The target is a BppU N-terminal domain-containing protein, and its designed partner is a helical minibinder of 67 residues.

Target sequence: MAAIANLSIDQGATFNSDVTVKDANGNAFNLTGYTASAKMAKGYSSTRTRTTISCTVSGDPTTGIVTMSLTADQTNSLEEGRYVYDLEILQTSSSTITRVIEGIITVRPSVTT

Starting binder sequence: SISLEEAYKIFMIKDEEEMLDMMKETVEDPDLKESMFNIYKNSGDEKAFAAFMLMLRVYLEWEKENQ

Co-folded model of the target and the binder:
Amino acid sequence: MAAIANLSIDQGATFNSDVTVKDANGNAFNLTGYTASAKMAKGYSSTRTRTTISCTVSGDPTTGIVTMSLTADQTNSLEEGRYVYDLEILQTSSSTITRVIEGIITVRPSVTT
Amino acid sequence: SISLEEAYKIFMIKDEEEMLDMMKETVEDPDLKESMFNIYKNSGDEKAFAAFMLMLRVYLEWEKENQ
């Protein structure tokens, strides 16, 4: 079961958000040997455009922290409104993929541009 | 039960105007609505699901009075 984390992005602003992957006991999940991937879209239908969100596992993977990011150019290109997203981790030794976080991203419109 | 104040915190919503905009967008796009519904219904997070359903109910009542 993936944990819920809802996020907000301002169009035209750099987006960075740290999320913590937890184990079943609520402790930080050790991400040693894992990589992370995330995408967002206006819905789960296969016809919806996916935007890849850059994911970096912490320099200390025992913390369970993944930094999700988009550049200002990427956020400026996003249509405003609500998106669904998820974050998956890949254990490279086993090729096992697990969805660990999901939720809603709200992209807010820019006045400044 | 959950309050609108708690729902706003869970969904990072500033005020009623933003909540109404979010719910309008959700209702007008069946794929988005189904996607969001399934995320919260299947999450095991009863508070987040209750929050989503409360906001949807409030919006539908507001829309009915403002048609």

The site spans strands and loops of the target. It includes the nonpolar side chains of Ile4, Leu7, Val84 and Ile104, the ring of Tyr44, and the positively charged Lys42, Arg48, Arg82 and Arg108. The binder meets it mainly through helices 2 and 3, with further contacts from helix 1 and the connecting loops.

All structures and binding effects described here are computational predictions, with no experimental measurements behind them. Each round makes one mutation in the baseline, meaning the best design so far, and compares the variant with it.

## Round 1: A51G

The predicted affinity for A51G is essentially unaltered. Binder Ala51 lies in helix 4 and has no stable contact with the target, and neither does the glycine that replaces it. Glycine generally makes a helix less stable, but any such cost does not show in this comparison. The baseline keeps Ala51.

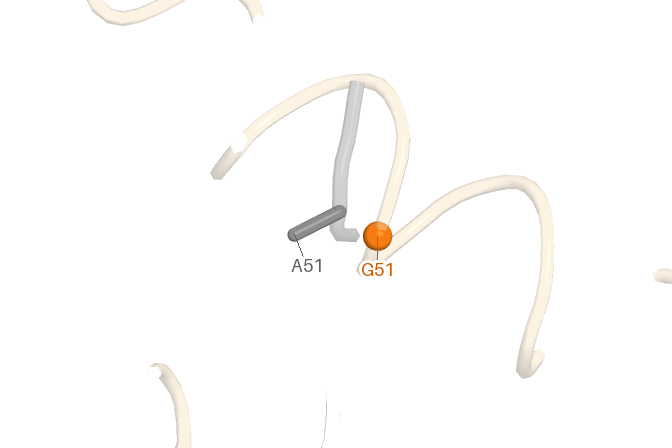
Close-up of A51G, with the old side chain in gray and the new in orange; target residues, blue in other close-ups, are too distant to be drawn. In every panel, a dashed line is a polar contact in that particular model; the description keeps to bonds found in a majority of the models.

## Round 2: M12L

With M12L in place, the binder is predicted to outbind the baseline. Binder Met12, in the loop after helix 1, rests against target Leu7 and Ser8 and makes a backbone hydrogen bond to target Arg108. Leucine keeps the Leu7 contact and the hydrogen bond but no longer touches Ser8. No new contact accounts for the gain, although a less flexible hydrophobic side chain may settle against Leu7 more readily. M12L enters the baseline.

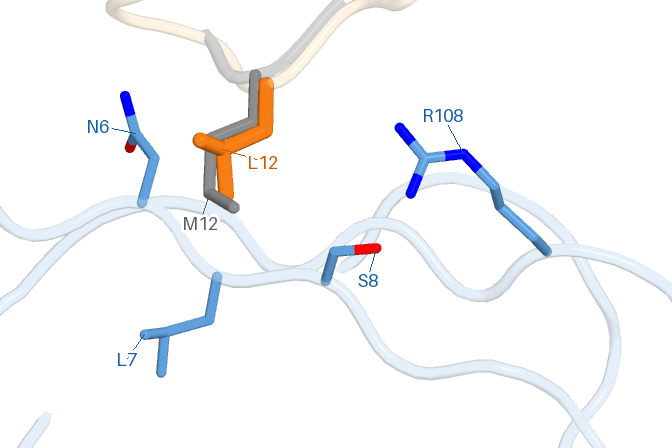
The M12L mutation with target Asn6, Leu7, Ser8 and Arg108.

## Round 3: L12E

Introduced into this binder, L12E is a setback for predicted binding. Glutamate retains both the packing against target Leu7 and the backbone hydrogen bond to target Arg108, so the contacts alone do not explain the decline. A plausible reason is that a charged carboxylate is a poorer neighbor for Leu7 than the nonpolar leucine. Leu12 stays.

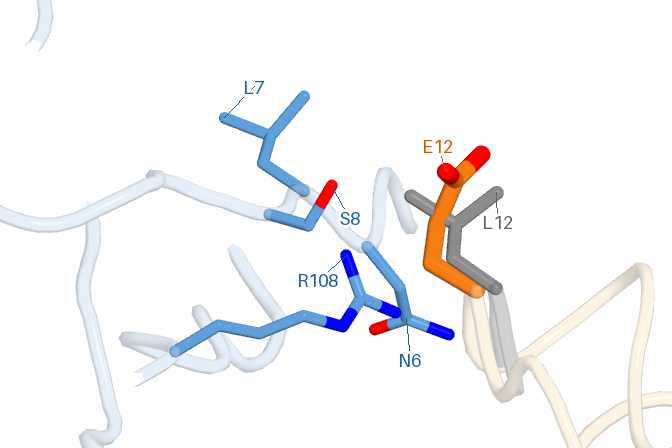
The L12E mutation beside target Asn6, Leu7, Ser8 and Arg108.

## Round 4: M22G

The M22G variant is expected to bind far less strongly. In the baseline, Met22 of binder helix 2 lies against target Arg82 and Ile104. The glycine variant cannot be placed reliably on the target, so its contacts are unknown. Removing the side chain probably leaves a gap at the interface and may also loosen the helix. The baseline retains Met22.

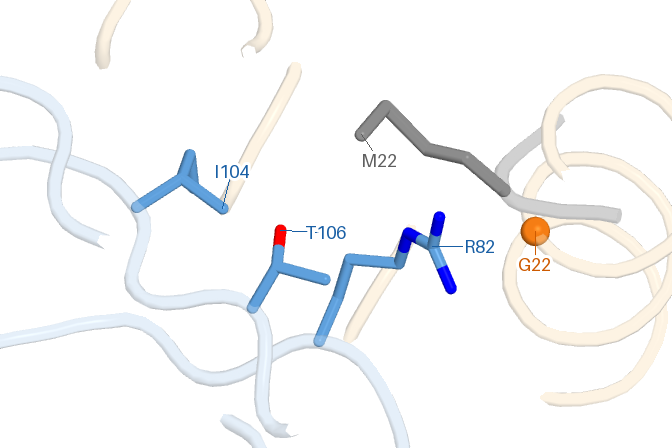
The M22G mutation with target Arg82, Ile104 and Thr106.

## Round 5: M36E

The predicted affinity for M36E is severely compromised. Binder Met36, in helix 3, makes a hydrophobic contact with target Ile104, whereas the glutamate variant yields no dependable model of the complex. Pressing a carboxylate against isoleucine would strip away its water without supplying a polar partner, which likely accounts for the loss. Met36 is kept.

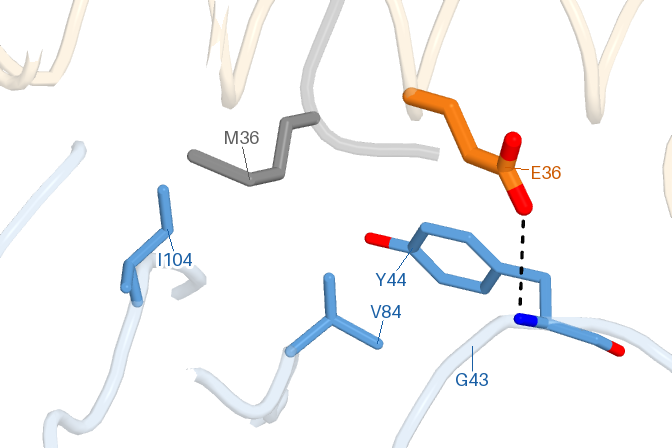
The M36E mutation among target Gly43, Tyr44, Val84 and Ile104.

## Round 6: D31F

With D31F in place, the binder is predicted to underperform the baseline by a wide margin. Asp31 of binder helix 3 nestles against a target loop at Gly43, Ser45 and Arg48. It hydrogen bonds to the backbone of Tyr44 and Ser45 and forms a salt bridge with Arg48. With phenylalanine, the binder's placement becomes uncertain. The ring can make none of these polar interactions and may be too large for the loop. Asp31 remains.

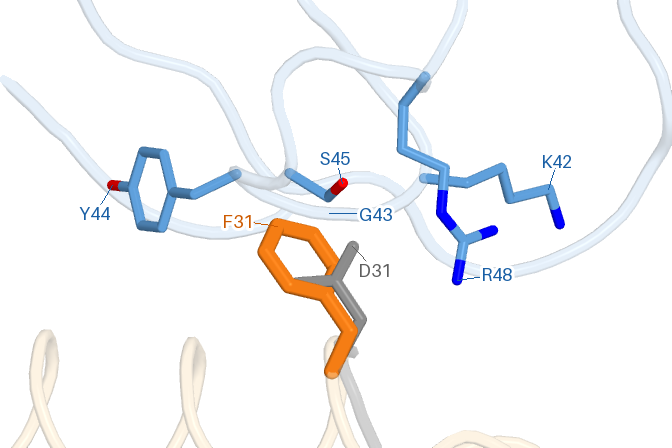
The D31F variant laid onto the earlier design's pose, with target Lys42, Gly43, Tyr44, Ser45 and Arg48.

## Round 7: E25D

In this binder, E25D is a step back for modelled binding. Glu25 of binder helix 2 forms salt bridges with target Lys42 and Arg82, touches Gly81 and Arg82, and hydrogen bonds to the Arg82 backbone. Aspartate preserves only the packing and salt bridge with Arg82, and binder Phe11 also loses contact with target Ile104. Since the charge is unchanged, the extra reach of glutamate seems to be what matters. The baseline keeps Glu25.

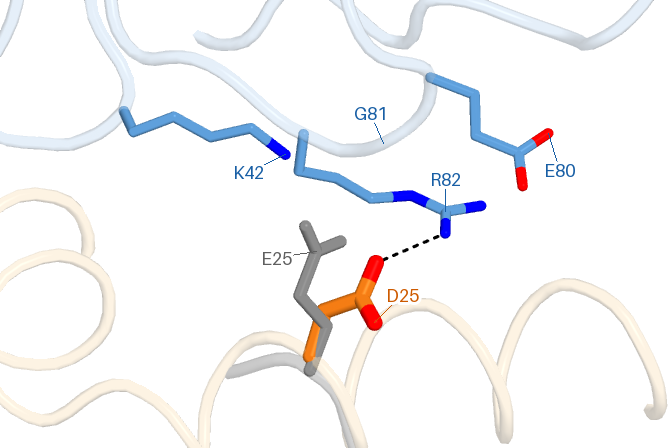
The E25D mutation with target Lys42, Glu80, Gly81 and Arg82.

## Round 8: M22V

The M22V variant is predicted to bind much less strongly. Binder Met22 reaches target Arg82 and Ile104, but with valine no trustworthy bound arrangement emerges. Valine is nonpolar too, so hydrophobicity alone appears insufficient. Like glycine, it is shorter than methionine and less suited to a helix, and either property could contribute. The mutation is dropped.

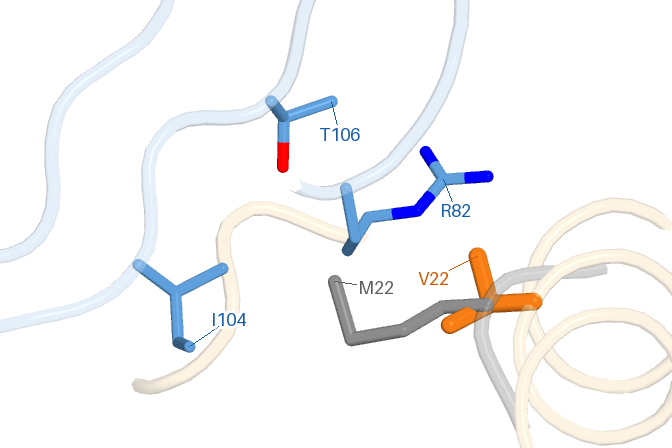
The M22V mutation near target Arg82, Ile104 and Thr106.

## Round 9: G44D

The computed affinity for G44D is reduced. Binder Gly44, in the loop after helix 3, only grazes target Met1, and aspartate makes no lasting contact with the target. So small a change in contacts does little to explain the result. The loop may need a backbone shape that glycine adopts more easily. Gly44 is retained.

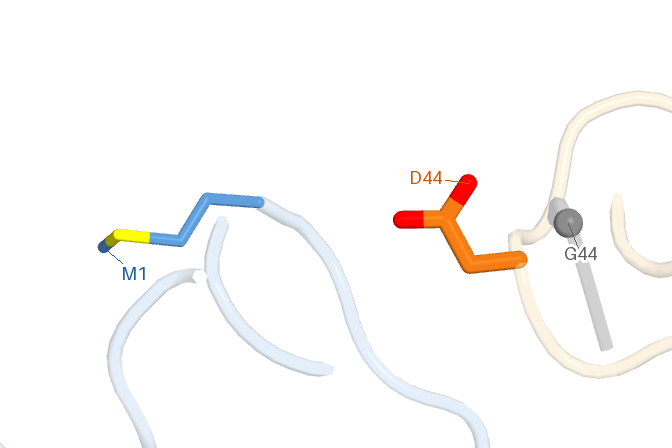
The G44D mutation with target Met1.

## Round 10: E18R

With E18R in place, the binder is expected to fall far short of the baseline. Glu18 of binder helix 2 forms a salt bridge with target Arg108, while the arginine variant has no well-defined position on the target. Reversing the charge presumably turns attraction into repulsion in a region that also holds target Arg82. Glu18 stays.

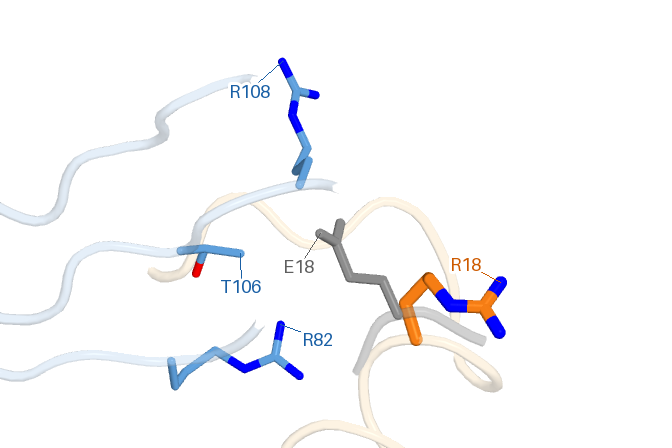
The E18R mutation with target Arg82, Thr106 and Arg108.

## Round 11: I39M

Introduced into this binder, I39M is an improvement for predicted binding. Ile39 of binder helix 3 contacts target Tyr44, Val84, Glu102 and Gly103, of which methionine keeps only Glu102 and Gly103. Elsewhere, binder Asp45 comes to rest against target Ile4, and binder Ser35 loses touch with target Val84. These exchanges give no clear reason for the gain, though an unbranched, flexible side chain may let the helix sit more comfortably on the target strand. I39M joins M12L in the baseline.

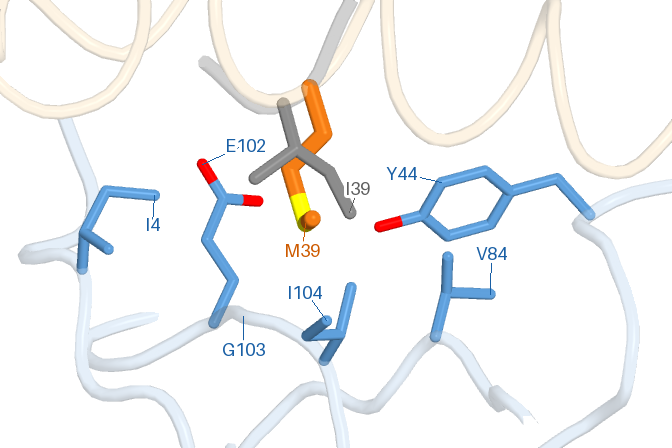
The I39M mutation among target Ile4, Tyr44, Val84, Glu102, Gly103 and Ile104.

## Round 12: L32K

The L32K variant is computed to bind far more weakly. Leu32 of binder helix 3 makes only glancing contact with target Lys42, Arg48, Arg82 and Val84, yet the lysine variant cannot be positioned with confidence. The likely cause is a new positive charge amid basic target side chains, perhaps compounded by poorer packing within the binder. Leu32 is kept.

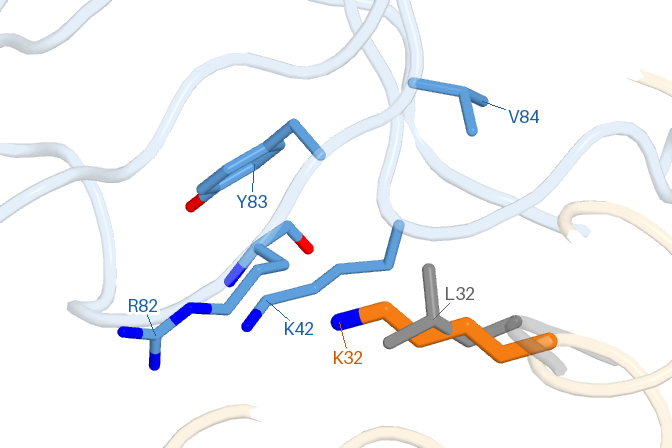
The L32K variant superimposed on the earlier design's pose, with target Lys42, Arg82, Tyr83 and Val84.

## Round 13: M22F

The predicted affinity for M22F is sharply reduced. Phenylalanine maintains the contact that binder Met22 makes with target Arg82 but loses the one with Ile104. Packing around target Ile104 also shifts, as binder Met39 gains contact with it and binder Phe11 loses contact. Taken with the glycine and valine results, this suggests that the position needs the slender, flexible reach of methionine, which a rigid ring cannot reproduce. Met22 remains.

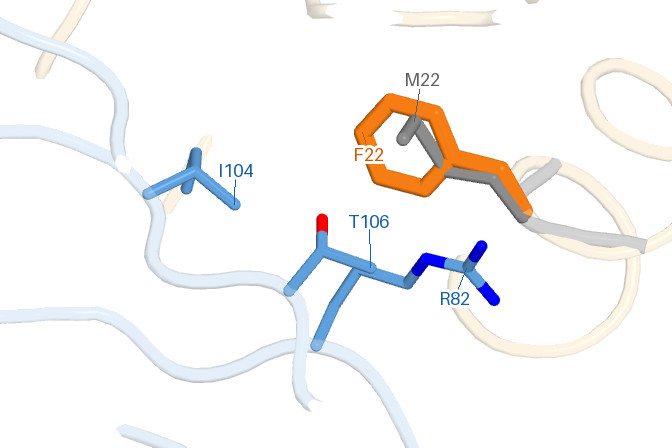
The M22F mutation beside target Arg82, Ile104 and Thr106.

## Round 14: I10V

With I10V in place, the binder is predicted to underperform the baseline. Ile10 of binder helix 1 hydrogen bonds through its backbone to target Asn6, and valine does the same. The interface contacts therefore leave the decline unexplained. The additional carbon of isoleucine may support packing inside the binder. The baseline retains Ile10.

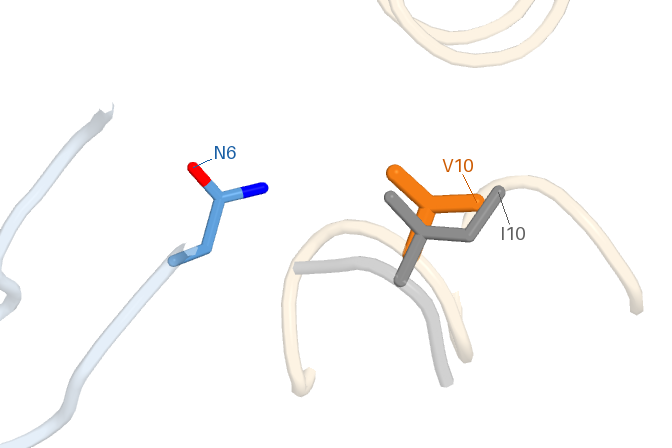
The I10V mutation with target Asn6.

## Round 15: L12E

Introduced into the baseline that now carries Met39, L12E is a major setback for predicted binding. The backbone hydrogen bond to target Arg108 persists, but glutamate trades leucine's packing against target Leu7 for a hydrogen bond to Ser8. Binder Phe11 also picks up a contact with target Asn6. The new interactions apparently fail to make up for the lost hydrophobic side chain, in line with round 3. Leu12 stays.

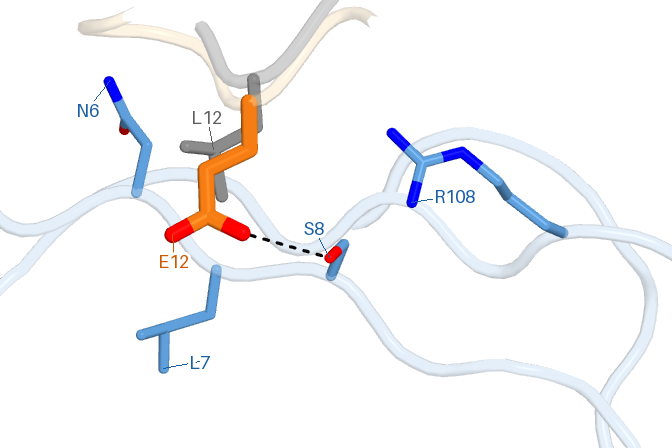
The L12E mutation with target Asn6, Leu7, Ser8 and Arg108.

## Round 16: S35Y

The S35Y variant is expected to bind much less strongly. Ser35 of binder helix 3 sits against target Tyr44 and hydrogen bonds to its backbone. With tyrosine, no reliable complex is obtained. Serine's hydroxyl works at close range, and a large ring in the same space would probably break that bond and push the helix away from the target loop. Ser35 is retained.

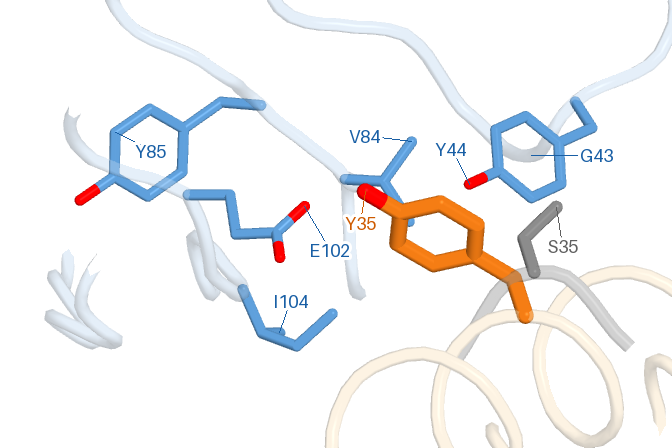
The S35Y mutation among target Gly43, Tyr44, Val84, Tyr85, Glu102 and Ile104.

## Round 17: Y40F

The predicted affinity for Y40F is improved. Tyr40 of binder helix 3 lies against target Ile4 and Ile104 and hydrogen bonds to Asn6. Phenylalanine gives up that bond and keeps the hydrophobic contacts. Binder Met36 gains contact with target Arg82 and binder Met39 with target Ile104, while binder Phe11 and Met22 lose theirs with Ile104. The hydroxyl may cost more to bury than its hydrogen bond returns, or the repacking may supply the benefit. Y40F is carried forward.

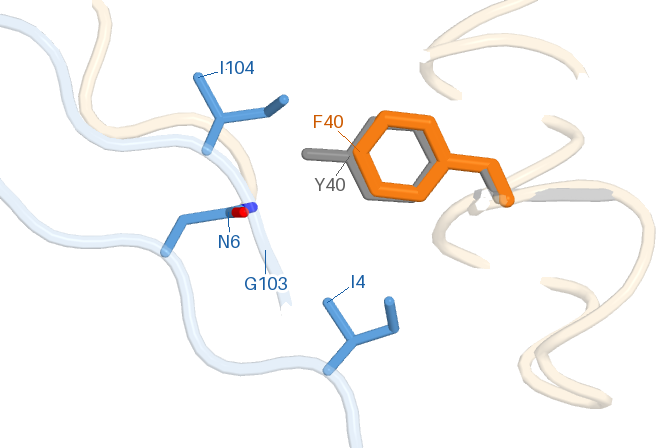
The Y40F mutation with target Ile4, Asn6, Gly103 and Ile104.

## The resulting design and the target's preferences

The best design combines M12L, I39M and Y40F. It is predicted to bind far better than the starting binder, and its interface is modelled with confidence.

Final binder sequence: SISLEEAYKIFLIKDEEEMLDMMKETVEDPDLKESMFNMFKNSGDEKAFAAFMLMLRVYLEWEKENQ

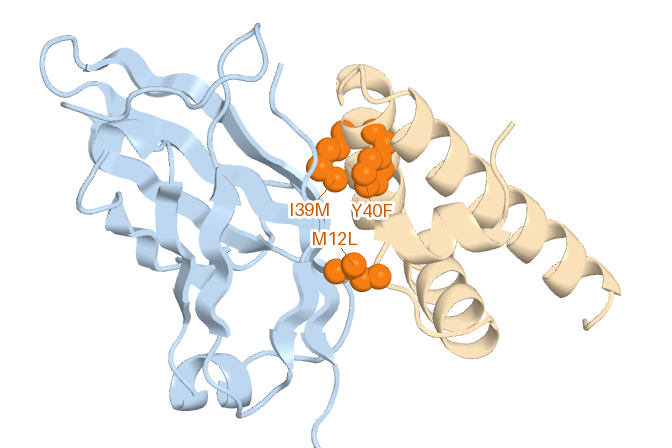
The whole final complex, with the target in pale blue, the binder in pale orange and the side chains that differ from the start as orange spheres.

The predictions favor acidic binder residues opposite the target's basic ones. Binder Glu18 pairs with target Arg82 and Arg108, Asp21 with Arg82, Glu25 with Lys42 and Arg82, and Asp29 and Asp31 with Arg48. Position 25 does better with the length of glutamate. At the target loop around Tyr44, the small polar Asp31 and Ser35 of the binder supply hydrogen bonds to the backbone.

The nonpolar surface appears to call for hydrophobic side chains of particular shapes. The favored binder residues are Leu12 against target Leu7, Met36 and Met39 against target Ile104, and Phe40 against target Ile4 and Ile104, together with a flexible Met22 alongside target Arg82. Every accepted mutation is a conservative exchange within this group, and each gives up a contact of its own, which suggests that fit matters more than accumulating interactions.

The predictions argue against glutamate at binder positions 12 and 36, positive charge at 18 and 32, aromatic bulk at 31 and 35, and short or ring-bearing replacements for Met22. They also favor keeping binder Ile10 and Gly44, even though one engages the target only through its backbone and the other hardly at all.